# A minibinder for a Sphingobacterium NPCBM/NEW2 domain-containing protein

The starting design was a 94-residue minibinder that laid its first strand alongside a strand of the target, an NPCBM/NEW2 domain-containing protein from Sphingobacterium. All structures and binding changes here were computed, and none was measured.

Target sequence: MKIYRKELYAHAPSLYKFKLAKKWRKLKIRAALCDGAQKPEGIQFIIHGNGKILSSYNVKPNEQHLFDIDVTDIDDLELFTQDQTGNNYNAWSIWCTPCLIK

Starting binder: DYRNWTFKDLLNKVGEGEGQFLMGVMTEDYSYEVYLFKKSLRVEAILKSGKKVVFELKTSELLKLDMILSEVRNKTIEKVEKIIEKIIKEEENQ

Folding the sequences together gives this model.
């Protein structure tokens, strides 16, 4: 199990890229909006592996989403956030406790 | 949809003297974050040793206004990692 950082602050649009080198089987990570985020439509959280979408979820204020996904054979893991309107004002997104498991 | 954002669009969101977070990259050997300023990219890296390294790149030497966001990120990653890996190799020779 490896945790890079407890929290990845990720005002949309954002990218965090993890080079996994195919060493891991599972990613567990929570997606949430920061306190004070004012995006009632939610912010899209999207996870790519090797350039392909593995999972996505639209997270709304006062909501959390747990991603629990298979990352076997993934070299490049990418964590994207994006707003839905093209206006990223108050698009405060956060990735919580990224955890990689063998 | 941010997939169609260009470098020009990103620059329009950058205030005078303010950095806008562009991306973070985590590898087994180092990690770094990139912040966009009007004329530069600021890179803040943490090496495996725990040493912190900060450097800047001129955007005019690396990026074009019509690049889309994914191209901006990929070009930046390519350049930044070449520099960080050179720094690491130079430290291993000390």
């Amino acid at each position: 199990m490896k945790i890079y950082r407890k929290e990845l602050y990720a005002h949309a649009p954002s990218l965090y890229k993890f080079k996994l080198a195919k060493k891991w089987r599972k990613l567990k990570i929570r997606a949430a909006l920061c306190d004070g985020a004012q995006k009632p439509e939610g912010i899209q959280f999207i996870i790519h592996g090797n350039g392909k979408i593995l999972s996505s979820y639209n997270v709304k204020p006062n909501e959390q989403h747990l991603f629990d996904i298979d990352v076997t054979d993934i070299d490049d893991l990418e964590l994207f956030t994006q707003d839905q309107t093209g206006n990223n004002y108050n698009a405060w997104s956060i990735w919580c406790t990224p955890c990689l498991i063998k | 949809d941010y997939r169609n954002w260009t470098f020009k669009d990103l620059l329009n969101k950058v205030g005078e003297g303010e950095g806008q977070f562009l991306m973070g990259v985590m590898t087994e050997d180092y990690s770094y974050e990139v912040y966009l300023f009007k004329k530069s990219l600021r890179v803040e890296a943490i090496l495996k040793s725990g040493k912190k390294v900060v450097f800047e790149l001129k955007t005019s030497e690396l990026l074009k206004l019509d690049m889309i966001l994914s191209e901006v990120r990929n070009k930046t990653i390519e350049k930044v990692e070449k520099i960080i890996e050179k720094i690491i190799k130079e430290e291993e020779n000390q």

Binder G24 and M26 made backbone hydrogen bonds with target L15, K17 and K19. The M26 side chain rested on target Y4, Y16 and F18, while binder M23 and R73 met target L15. Binder Y2 and W5 lay against target P13, and binder E28, E33 and E81 formed salt bridges with target K23, R5 and K19, respectively.

Each candidate carried several binder replacements and was compared with the baseline, the best design up to that point.

## Y2N, Y35F, S60D and R73Y

Together, Y2N, Y35F, S60D and R73Y were predicted to impair binding severely. The binder docked differently, with Y73 on target F18 instead of L15 and F35 on target I3. Binder N2 only grazed the target, suggesting that asparagine could not supply the ring's broad packing surface. D60 made no steady contact.

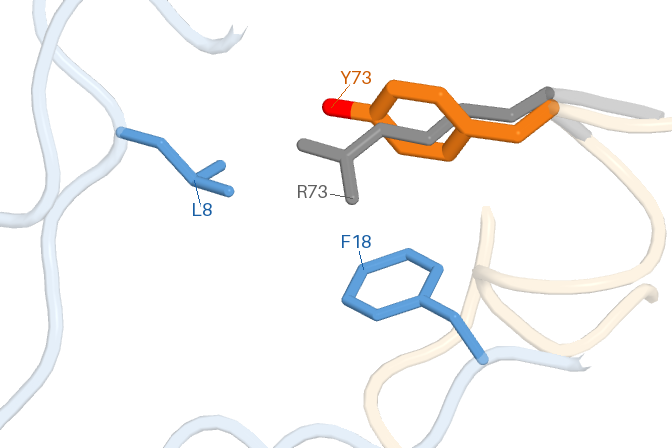
R73Y near target L8 and F18, with the old binder overlaid on the new pose (old side chain gray, new orange, target blue). Here and below, any dashes link polar atoms that lie close in one sampled model; the description keeps to bonds found in a majority of the models.

## K13E and V25E

The pair K13E and V25E was computed to be strongly unfavorable, leaving no reliable pose. Binder K13 had brushed target N88, and V25 had leaned on target K17. Glutamate may have suited the paired strand less than valine, whose branched side chain favors sheets.

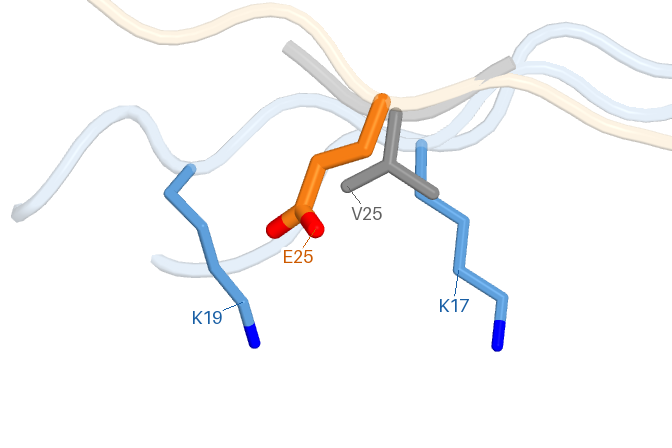
V25E with target K17 and K19.

## M26E and E28D

Combining M26E with E28D was predicted to impair binding. Binder residue 26 left its aromatic patch and paired its backbone with target L100 and K102, while residue 28 lost its salt bridge to target K23. A carboxylate was plausibly too costly to bury among rings.

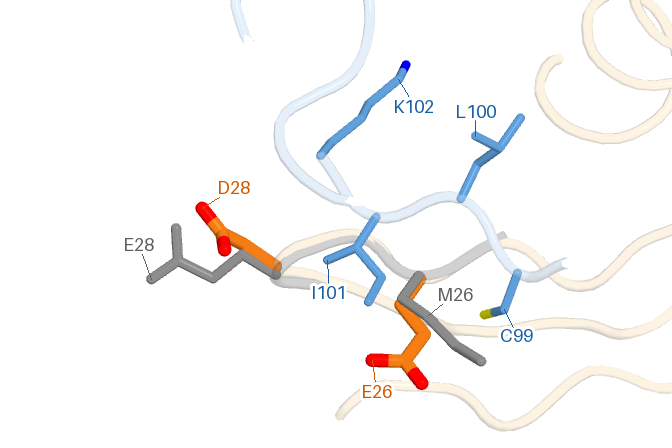
M26E and E28D near target C99 to K102, with the old binder overlaid on the new pose.

## K13R and M26F

K13R with M26F was computed to be favorable and became the baseline. Binder F26 preserved the backbone pairing and aromatic neighbors while also reaching target L8, so its ring probably filled the patch more fully. Binder R13 gained a hydrogen bond to target N88. Either replacement could have contributed.

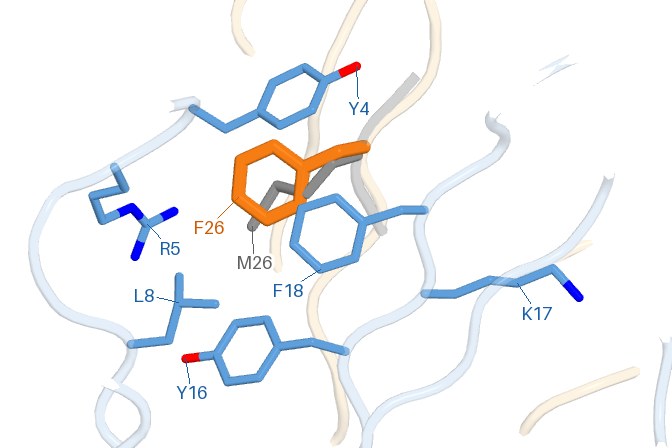
M26F among target Y4, L8, Y16 and F18.

## R3Y, L22F, M23L and E81D

The set R3Y, L22F, M23L and E81D was predicted to improve binding and was carried forward. Where arginine had skimmed target Q82, binder Y3 packed against target P13 and D83; aromatic rings often sit well on proline. Binder F22, L23 and D81 kept their predecessors' partners. Binder F26 added target R5, although V25 lost its packing on target K17.

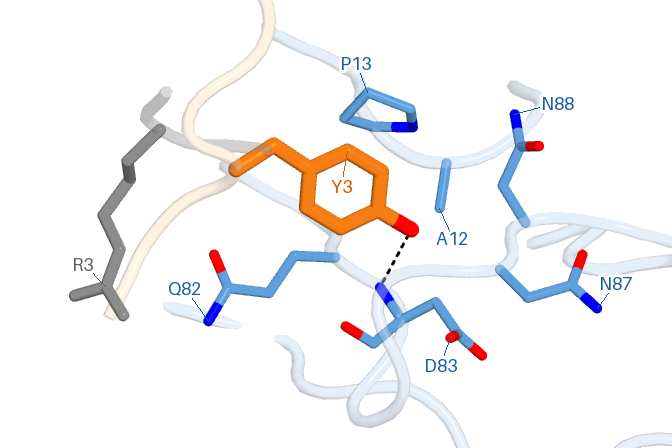
R3Y with target P13, Q82 and D83.

## R13K and F26M

Reverting through R13K and F26M was computed to be highly unfavorable. No dependable pose remained to support the binder's hydrogen bond to target N88 or its aromatic packing. The starting design had docked with these same residues, so their effect apparently depended on the surrounding sequence.

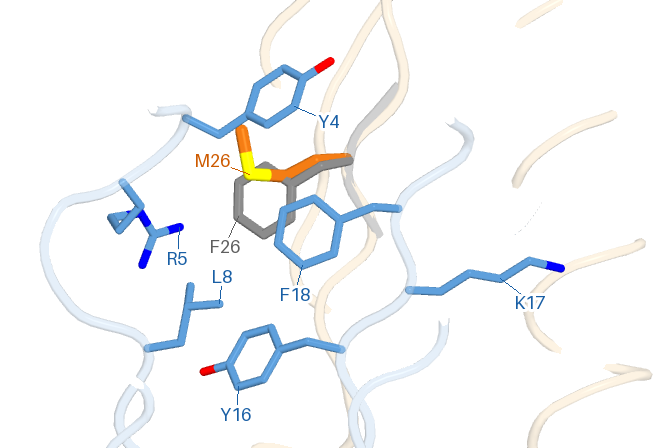
F26M near target Y4, Y16 and F18, with the variant overlaid on the earlier pose.

## K39N and R73Y

Binding was predicted to be impaired by K39N and R73Y. Binder residue 39 had no steady contact either way, but Y73 again exchanged target L15 for F18. As the pose shifted, binder W5 and R13 lost target N88, and F26 lost target R5.

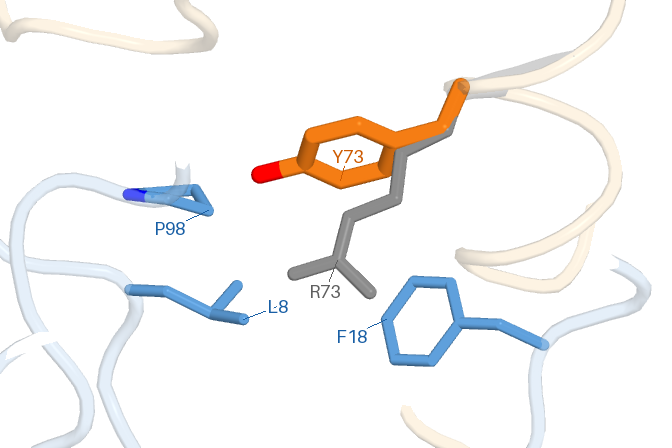
R73Y near target L8, F18 and P98, with the old binder overlaid on the new pose.

## F22Y, L23M, F26L and R73K

Although chemically conservative, F22Y, L23M, F26L and R73K were computed to be very unfavorable, with no convincing pose. Binder residues 22, 23 and 73 had all bordered target L15, and leucine offered the aromatic patch less surface than F26. Several small packing losses may have accumulated.

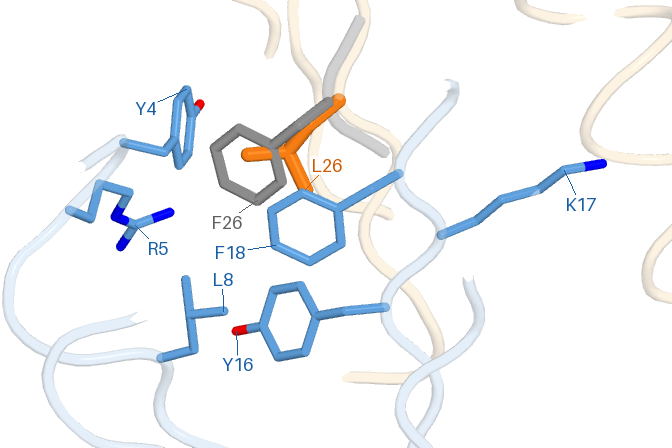
F26L with target Y4, L8, Y16 and F18.

## F37Y and R73Y

F37Y alongside R73Y was predicted to impair binding sharply. In a different pose, Y73 once more left target L15 for F18, and binder residue 37, previously outside the interface, grazed target M1.

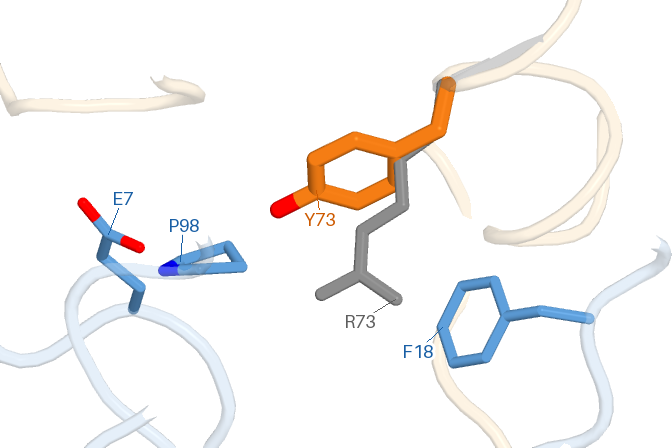
R73Y near target E7, F18 and P98, with the old binder overlaid on the new pose.

## G15K and R73Y

The candidate with G15K and R73Y was computed to be about neutral, and the baseline stood. This time Y73 stayed on target L15 and added F80, while binder L10 and L69 reached target P13 and F80, respectively. Binder K15 made no steady contact. Tyrosine could evidently fit here, though the contacts did not explain why its accompanying replacements mattered.

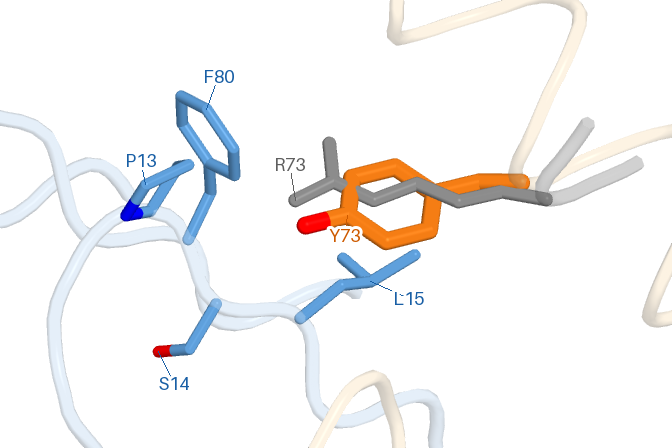
R73Y with target L15 and F80.

## E33D and L63F

E33D and L63F were predicted to improve binding, and both entered the baseline. The shorter D33 kept the salt bridge to target R5, and binder residue 63 remained without steady contact. The contacts offered no clear explanation for the gain.

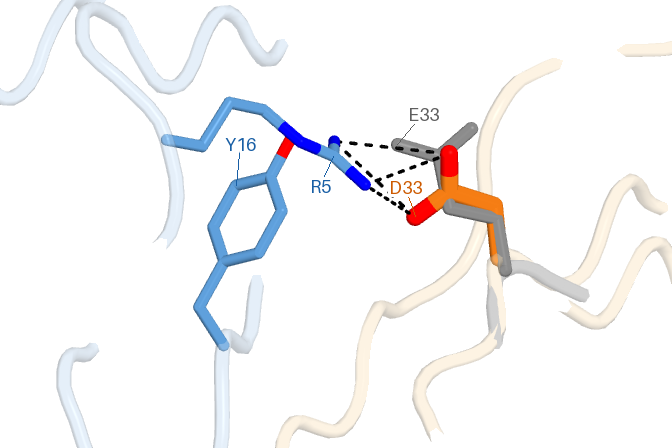
E33D with target R5 and Y16.

## L23M and D33Y

Pairing L23M with D33Y was computed to be markedly unfavorable. The pose shifted, binder residue 23 slid from target L15 to P13, and the uncharged Y33 lost target R5. Binder F26 also lost target Y4 and R5, suggesting that the disturbance had reached the central patch.

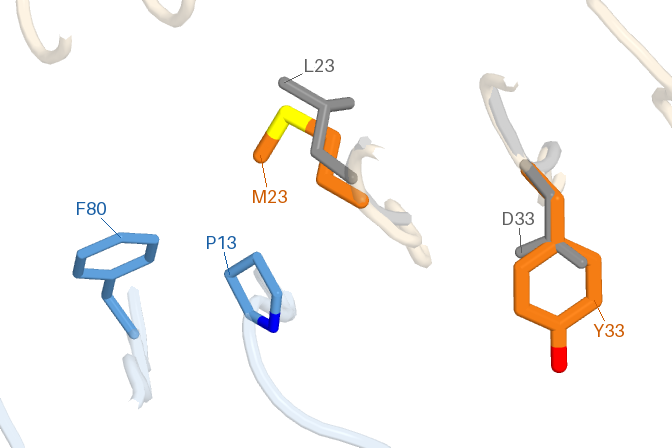
L23M and D33Y with target P13 and F80, and the old binder overlaid on the new pose.

## Y3D and D33Y

Y3D plus D33Y was predicted to impair binding. Binder D3 hydrogen-bonded through its backbone to target Q82 but gave up P13. Y33 traded the salt bridge for a hydrogen bond to target R5 and packing on Y16, and binder R13 lost its bond to target N88. The new contacts apparently did not compensate.

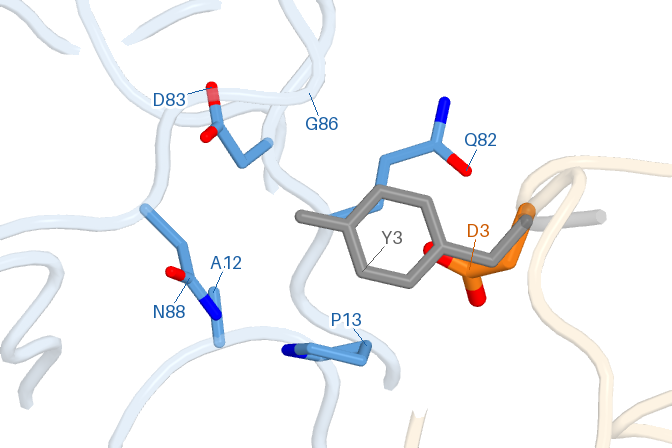
Y3D with target P13, Q82 and D83.

## Y2E and T27G

The replacements Y2E and T27G were computed to be deeply unfavorable. In the baseline, binder Y2 had come to rest on target I46, H48 and Q82, hydrogen-bonding to the last two. Glutamate kept none of this, probably for want of a ring. Glycine removed the side chain that had met target K19, and the pose shifted.

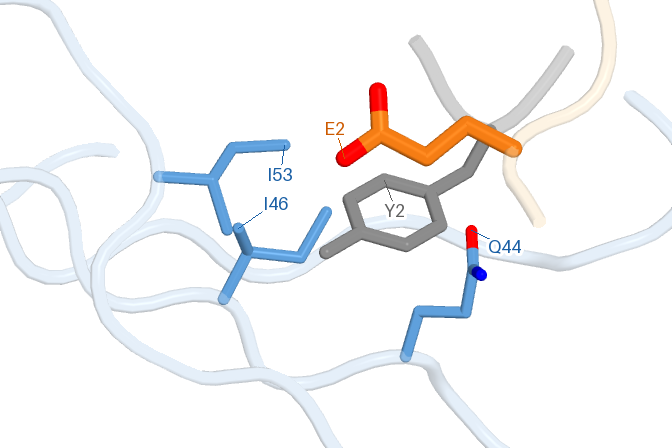
Y2E near target Q44, I46 and I53, with the old binder overlaid on the new pose.

## E28N and R73I

With E28N and R73I, binding was predicted to be greatly impaired. Neutral asparagine could not keep the salt bridge to target K23. Binder R73 had by then spanned target L15 and F80, whereas the shorter isoleucine reached only L15. Binder Y2 also lost target I46 and Q82.

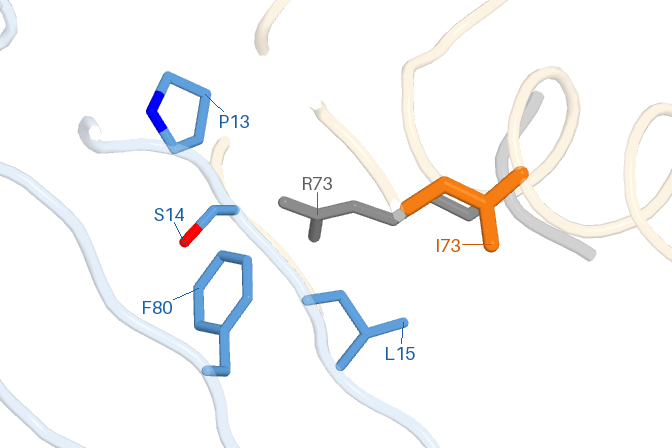
R73I with target L15 and F80.

## Y3M, F21L, L23I and E28D

As a group, Y3M, F21L, L23I and E28D were computed to be unfavorable. Binder M3 lost target P13, L21 kept target Y16 but lost A10, and I23 scarcely met target L15. Since D28 retained its salt bridge, thinner packing was the likelier cause.

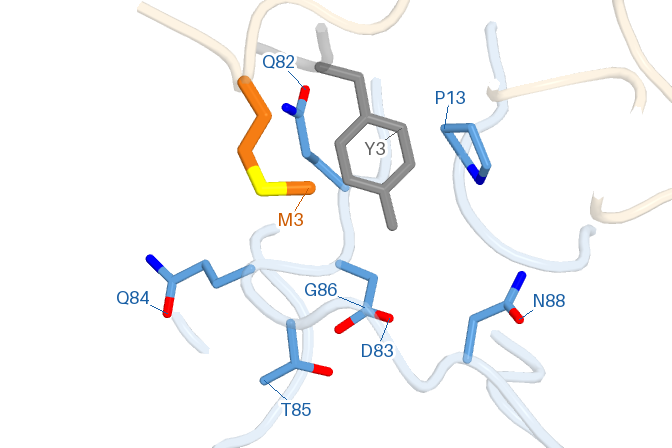
Y3M with target P13, Q82 and D83.

## L23G and F26N

L23G and F26N were predicted to impair binding heavily, and no credible pose emerged. Glycine left nothing to cover target L15, and asparagine offered a small polar group to the aromatic patch, presumably undermining both sites.

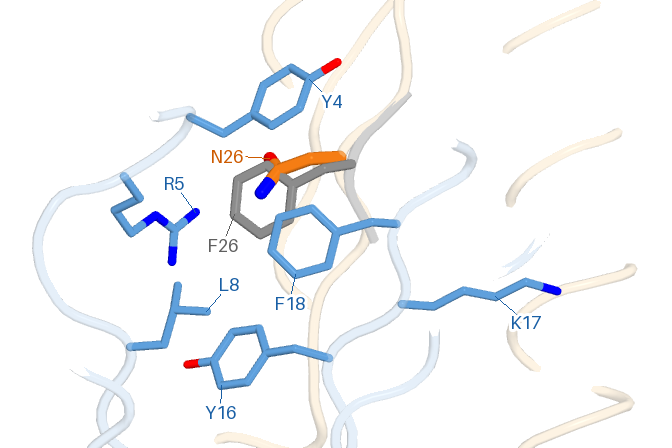
F26N near target Y4, Y16 and F18, with the variant overlaid on the earlier pose.

## F26E and D33W

Introducing F26E and D33W was computed to be strongly unfavorable. Neither residue held a steady contact in the shifted pose, and binder D81 lost its salt bridge to target K19. The chemistry looked mismatched, with an acid replacing the ring at a hydrophobic site and a ring replacing the acid beside target R5.

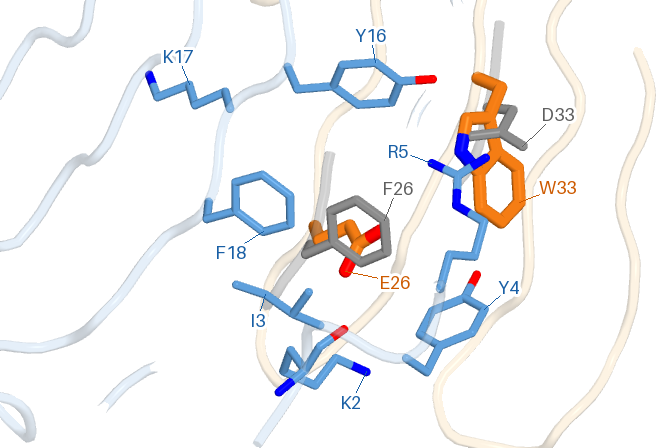
F26E and D33W with target Y4, R5, Y16 and F18.

## V25D and R73S

V25D together with R73S was predicted to impair binding drastically, yielding no trustworthy pose. Binder V25 had only brushed target K17, so aspartate's poor fit in strands may have mattered more than that contact. Serine was probably too short to span target L15 and F80.

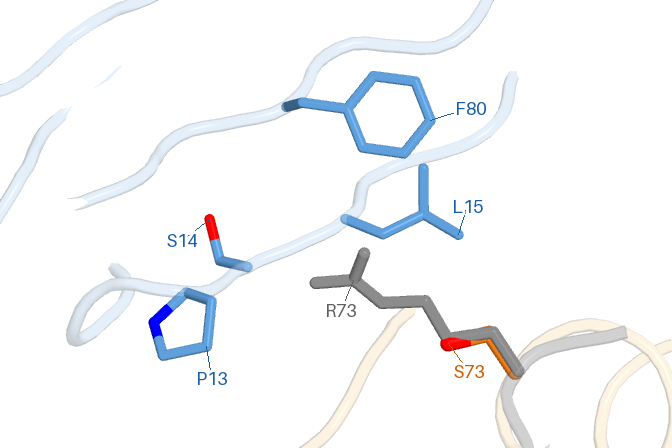
R73S near target L15 and F80, with the variant overlaid on the earlier pose.

## The final design

The best design carried R3Y, K13R, L22F, M23L, M26F, E33D, L63F and E81D. Its interface was modelled with confidence, and it was predicted to bind far better than the start.

Final binder: DYYNWTFKDLLNRVGEGEGQFFLGVFTEDYSYDVYLFKKSLRVEAILKSGKKVVFELKTSELFKLDMILSEVRNKTIEKVDKIIEKIIKEEENQ

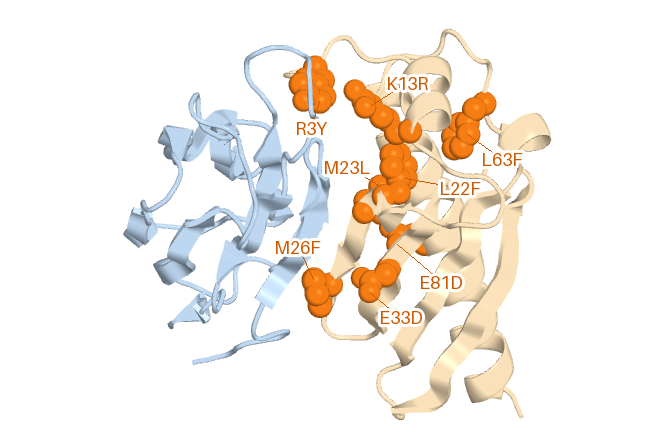
The whole final complex, with the target pale blue, the binder pale orange and the replaced side chains as orange spheres.

## What the target wants

The predictions favored backbone pairing of binder residues 24 and 26 with target L15, K17 and K19, with phenylalanine at 26 filling the patch around target Y4, L8, Y16 and F18. They also favored aromatic rings at binder 2, 3, 5 and 21, leucine at 23 against target L15, and arginine at 13 beside target N88. Position 73 suited a side chain long enough to span target L15 and F80, with arginine more dependable than tyrosine. Acids at binder 28, 33 and 81 complemented target K23, R5 and K19.

The predictions argued against acids at binder 25 or 26, loss of the rings near the binder's N-terminus, small residues at 23 or 73, and neutral replacements at 28 or 33. Because replacements always came in groups, each single-position preference remained an inference.